The starting design is a 68-residue minibinder against a thioesterase domain-containing protein from Gammaproteobacteria. Its first strand pairs with a target strand, and its helices lie against the surfaces on either side. All structures and outcomes here are computed predictions, with no affinity measurements behind them.

Target: MNSEQKEKSPLFIWPVRVYYEDTDCGGVVYHTSYIRFMERARSEQVISLGFGQAAWSNMKIGFAVSALQIDYLQPAKLYDQLQVETQLLKIARASVVYEQVIRQAREAQCVYCQATIKVVCVGVHDFKPCAIPYDLRTALLSFNHREGENKRGR

Starting design: SPAPAEFQPGSRLRLEIRDGELRMTLEKDGNVVTLTMEIDPADLFFHDDPYEIIYDAFDRLIRLMARQ

The binder strand, from Gly10 to Ile17, makes backbone hydrogen bonds to target Tyr72, Ile70, Leu68 and Ser66, and its Arg12 forms a salt bridge with target Asp71. Binder Phe7 nestles among target Val28, His31, Tyr34 and Tyr72, while binder Phe45 rests on target Gly62, Val122, Val124 and Phe127. Binder Tyr51, Tyr55 and Phe58 cover the target helix spanning His31 to Glu39.

Each candidate changes binder residues in the current lead, initially the starting design, and is compared with it.

Does Ile17Leu + Ala42Trp + Phe45Leu strengthen or weaken the modelled complex?

Result: It does neither, by prediction. Binder Leu45 retains only target Phe127, but Trp42 spreads across target His125, Asp126 and Phe127, possibly compensating. Binder Leu17 keeps the strand pairing.

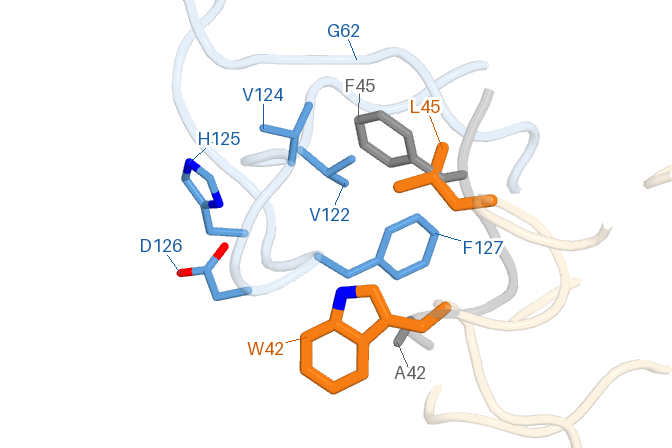
Phe45Leu and Ala42Trp near target Val122, Val124 and Phe127, with old side chains gray, new ones orange and target residues blue. These views use one predicted model apiece and draw its polar contacts as dashes; the text follows the consensus of the predictions, so the two can differ.

What happens to binding when the binder carries Leu15Gly + Glu16Met?

Result: Predicted binding deteriorates. Binder Gly15 still hydrogen-bonds to target Leu68 but has no side chain to pack against it, and position 16 remains peripheral. Glycine's flexibility may also loosen the strand.

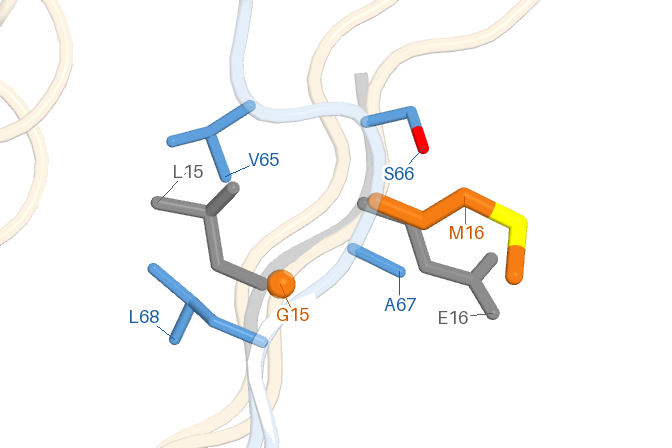
Leu15Gly and Glu16Met beside target Ser66, Ala67 and Leu68.

Is Arg14His + His47Asp favourable or unfavourable for binding?

Result: Neither; it looks neutral in the prediction. Binder position 14 gives up its hydrogen bond and packing with target Gln69, which therefore seem dispensable. Position 47 has no lasting contact either way.

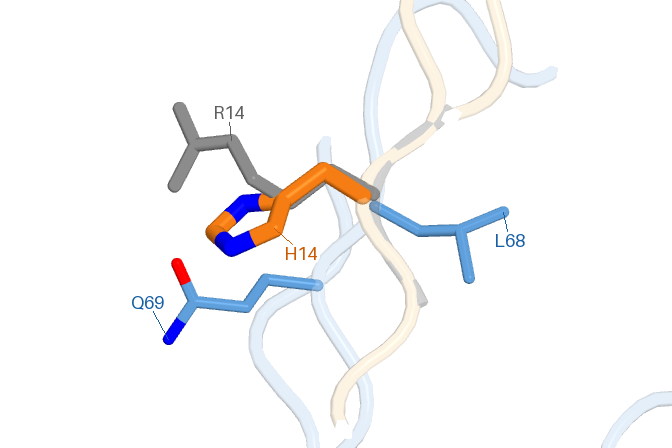
Arg14His beside target Leu68 and Gln69.

Does Arg14Leu + Leu15Met + Ile17Thr tighten or loosen the modelled complex?

Result: No shift is predicted. The bond to target Gln69 goes again. Binder Met15, still hydrophobic, touches target Val65 as well as Leu68, and binder Thr17 adds a hydrogen bond to that valine's backbone.

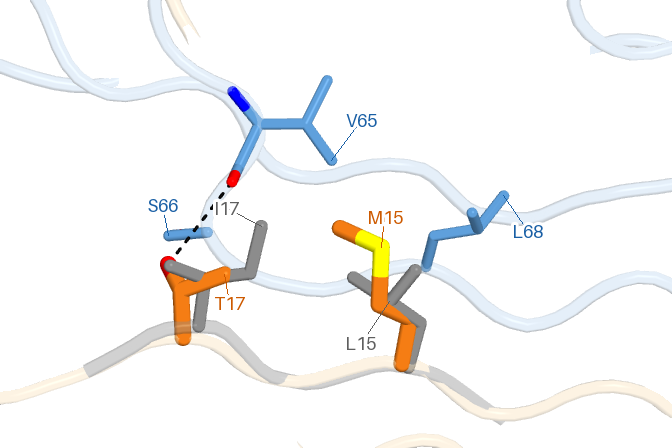
Leu15Met and Ile17Thr with target Val65, Ser66 and Leu68.

How does binding respond to Phe7Tyr + Phe45Met + Phe46Asp?

Result: Predicted binding stays level. Binder Tyr7 loses target Tyr34 but hydrogen-bonds to the backbone of target Gln74. Binder Met45 covers much the same greasy patch, trading target Val124 for Ala64, while binder Asp46 makes no stable contact.

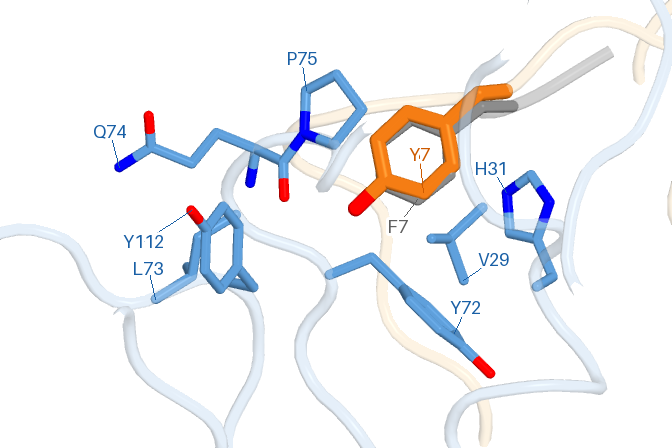
Phe7Tyr among target His31, Tyr72, Gln74 and Pro75.

Is Leu15Gln + Ala42His + Tyr51Ile favourable or unfavourable?

Result: Strongly unfavourable, as computed. Binder Gln15 pairs with target Ile70 instead of Leu68 and hydrogen-bonds to target Tyr72, suggesting that the strand slips out of register. Binder His42 leaves target Phe127, and position 51 moves from target Glu39 to Thr32. A polar side chain in a hydrophobic seam is a plausible cause, though not an isolated one.

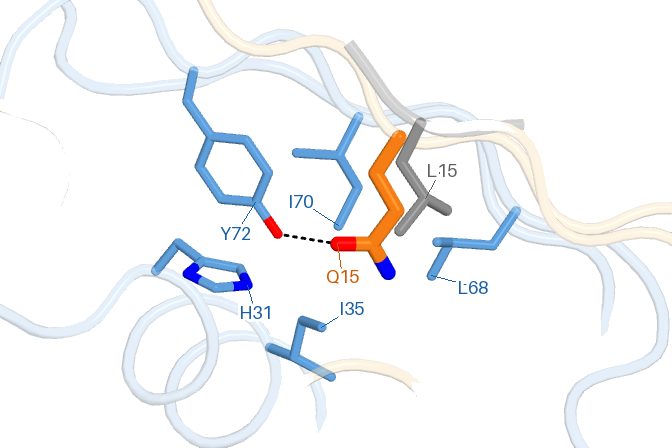
Leu15Gln near target Leu68, Ile70 and Tyr72, with the old binder overlaid on the new pose.

Does Glu16Gln + Ile17Glu strengthen or weaken the modelled complex?

Result: Neither, in the prediction. Binder position 16 still only grazes the target. Binder Glu17 holds target Ser66 through the backbone, a bond that needs no particular side chain.

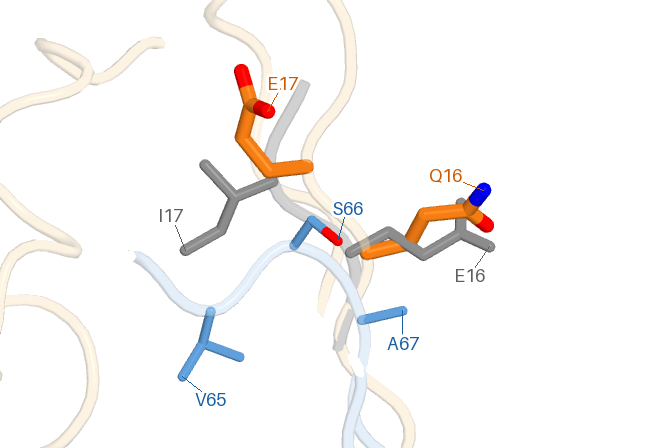
Ile17Glu and Glu16Gln alongside target Val65, Ser66 and Ala67.

What becomes of binding with Phe7Ser + Tyr51Asn?

Result: It is expected to stay level. Binder Ser7 abandons the aromatic cluster, binder Gln8 and Gly10 lose hydrogen bonds, and binder Asn51 only brushes target Glu39. Binder Ile54 gains target Val65, but the contacts hardly explain why so much loss is tolerated.

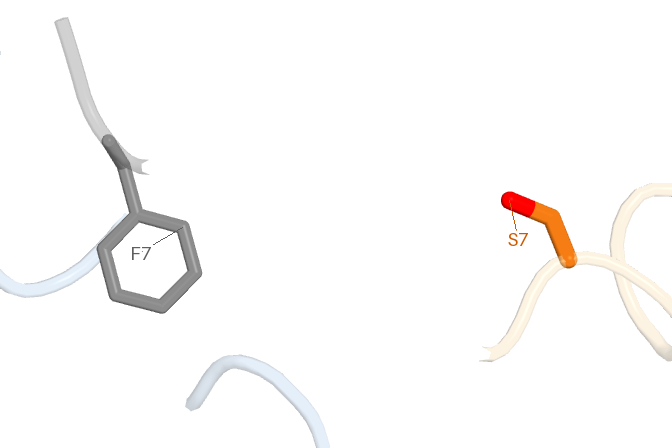
Phe7Ser, with the old binder overlaid on the new pose and no target residue near enough to draw.

Is Glu6Asp + Leu13Arg favourable or unfavourable for binding?

Result: It is predicted to be very unfavourable. The binder shifts, its position 13 no longer pairs with target Ile70, and its Phe7 loses target Tyr34 and Tyr72. Binder Glu6 had little contact to lose, so the likelier cause is a charge introduced into a hydrophobic stretch.

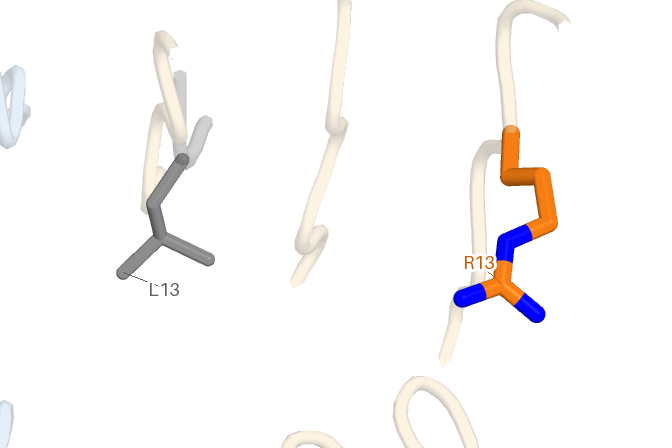
Leu13Arg, with the old binder overlaid on the new pose and no target residue within drawing range.

Does Pro4Trp + Ala42Tyr strengthen or weaken the modelled complex?

Result: It weakens the predicted complex. The binder adopts a different pose, with its Trp4 skimming target Asp24, Val28, Val29 and Tyr72, and its Tyr42 away from target Phe127. Bulk at position 42 was tolerated earlier, so Trp4 may be responsible.

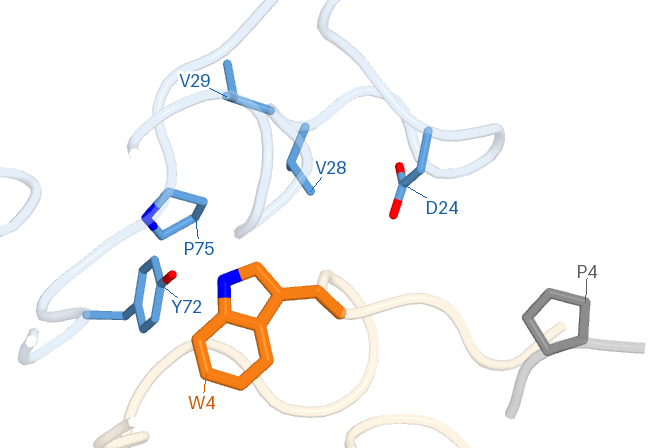
Pro4Trp near target Asp24, Val28, Val29 and Tyr72, with the old binder overlaid on the new pose.

What happens to binding with Leu13Val + Pro41Lys + Ala42Leu?

Result: Predicted binding holds steady. Binder Val13, hydrophobic and well suited to a strand, keeps its backbone bond and packs against target Ile70 and Tyr72. Binder positions 41 and 42 lose touch with target Phe127 at no evident net cost.

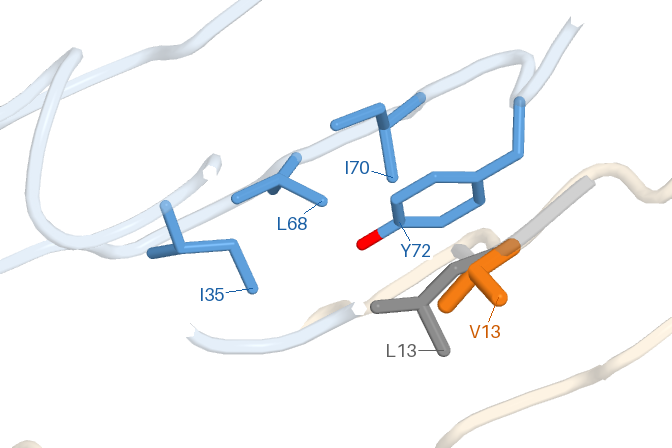
Leu13Val facing target Leu68, Ile70 and Tyr72.

Is Pro9Arg + Pro50Phe favourable or unfavourable?

Result: Favourable, by prediction, and this candidate becomes the current lead. Binder Arg9 lies against target Pro75, and binder Phe50 reaches target Val65, where proline made no lasting contact. Binder Gln8 gains hydrogen bonds to target Tyr34 and the Val29 backbone as binder Phe7 withdraws. Both the added packing and a freer backbone could contribute.

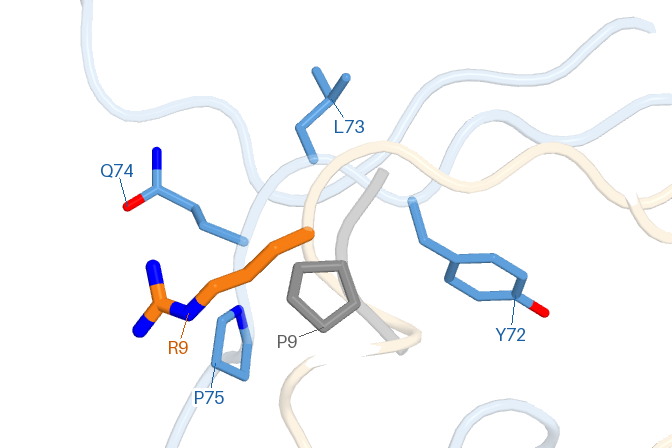
Pro9Arg beside target Tyr72, Leu73, Gln74 and Pro75.

Does Arg14Ile + Leu44Val + His47Leu strengthen or weaken the modelled complex?

Result: It strengthens the predicted complex, and these changes are also carried forward. Binder Ile14 packs on target Gln69 without arginine's hydrogen bond, and binder Val44 settles onto target Ala64, which leucine only grazed. Binder Leu47 keeps the contact with target Glu39 that histidine makes in the previous lead. Closer nonpolar fit may explain the gain, but no change is tested alone.

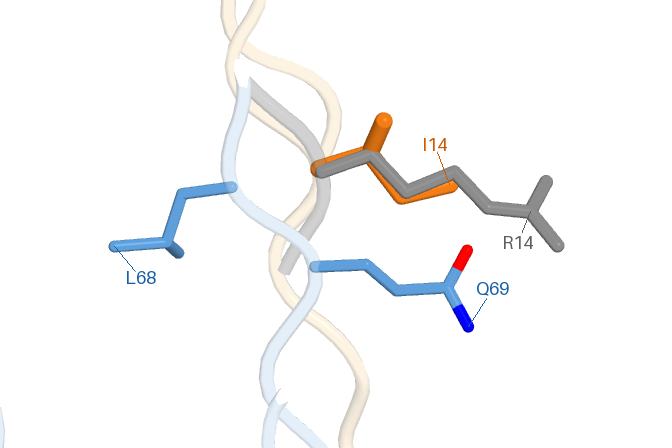
Arg14Ile beside target Leu68 and Gln69.

How does binding fare with Ser11Phe + Pro41Phe + Phe58Gln?

Result: Predicted binding deteriorates sharply. Binder Phe11 adds packing on target His31 and Tyr72, and binder Phe41 stays on target Phe127. However, binder Gln58 loses target His31, and binder Gln8 loses target Tyr34 and Gln74. Crowding by Phe11 or removal of the ring at 58 could be to blame.

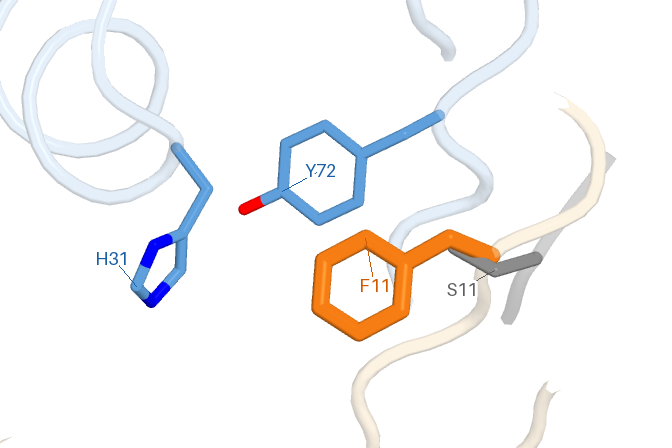
Ser11Phe against target His31 and Tyr72.

Is Phe7Tyr + Gln8Met + Asp48Glu favourable or unfavourable for binding?

Result: Neither; the prediction is neutral. Binder Met8 exchanges glutamine's hydrogen bonds for packing on target His31 and Tyr72, while binder Tyr7 stays clear. The longer binder Glu48 forms a salt bridge with target Arg36, perhaps offsetting the loss.

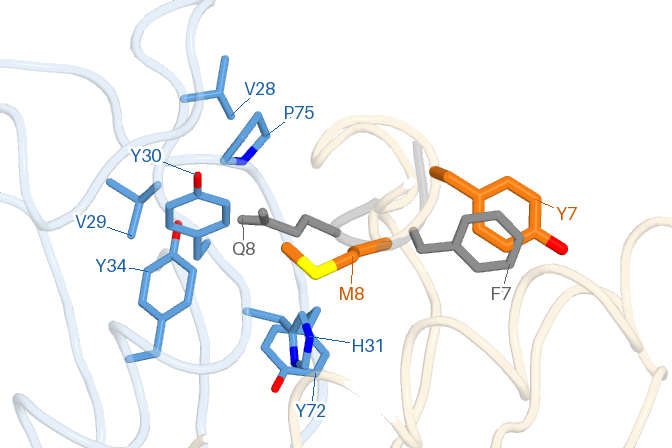
Gln8Met and Phe7Tyr near target Val29, His31, Tyr34 and Tyr72.

Does Glu16Ile + Tyr55Glu tighten or loosen the modelled complex?

Result: It is computed to do neither. Binder Glu55 loses target Tyr30 but keeps Thr32 and adds a hydrogen bond to it, so this spot seems to accept polarity. Binder position 16 remains marginal.

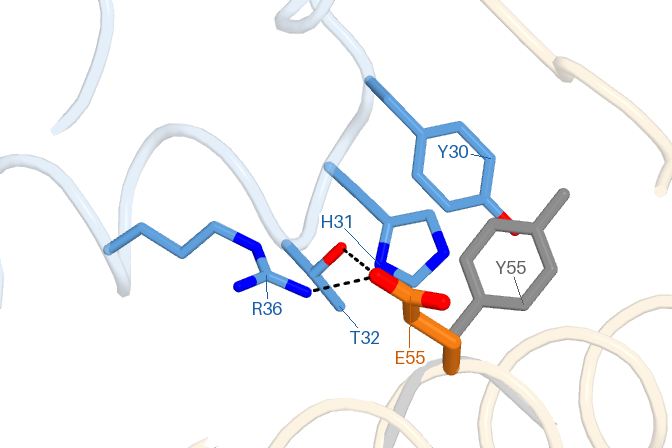
Tyr55Glu near target Tyr30, Thr32 and Arg36.

What happens to binding when the binder carries Leu13Tyr + Leu15Ile + Pro41Trp?

Result: Predicted binding stays level. Binder Tyr13 keeps the strand pairing, packs on target His31 and Tyr72, and hydrogen-bonds to that histidine. Binder Ile15 meets target Leu68, and binder Trp41 trades target Phe127 for Ala64 and Ser66. The extra contacts bring no evident gain.

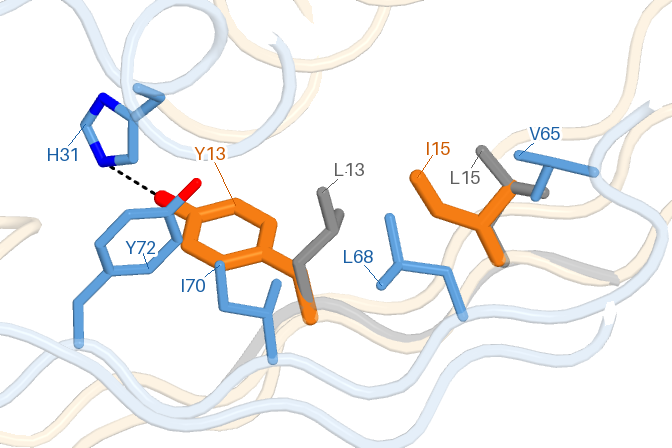
Leu13Tyr and Leu15Ile with target His31, Leu68, Ile70 and Tyr72.

The best design overall carries Pro9Arg + Arg14Ile + Leu44Val + His47Leu + Pro50Phe. It is predicted to bind far better than the start, with a confidently modelled interface.

Final design: SPAPAEFQRGSRLILEIRDGELRMTLEKDGNVVTLTMEIDPADVFFLDDFYEIIYDAFDRLIRLMARQ

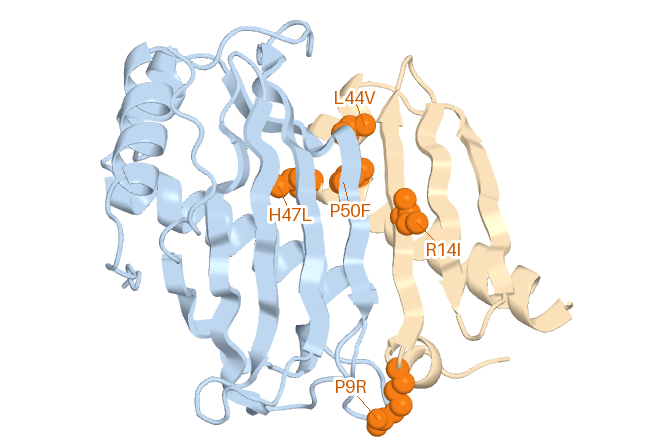
The whole final complex, with the target pale blue, the binder pale orange and side chains that differ from the start as orange spheres.

For this target, the predictions favor a binder strand paired in register along target Ser66 to Tyr72, with largely hydrophobic side chains at binder positions 13 and 15. Leucine, valine or tyrosine suits 13, and leucine, methionine or isoleucine suits 15. Binder positions 16 and 17 are permissive.

Around that strand, they favor nonpolar binder residues at 14, 44, 47 and 50, facing target Gln69, Ala64, Glu39 and Val65, together with Arg9 against target Pro75, although these gains come only in combination. Binder position 45 accepts several hydrophobic side chains near target Phe127, and binder Phe58 appears worth keeping on target His31.

The binder changes to avoid, each seen only alongside others, are arginine at 13, glycine or glutamine at 15, tryptophan at 4, and phenylalanine at 11 combined with glutamine at 58.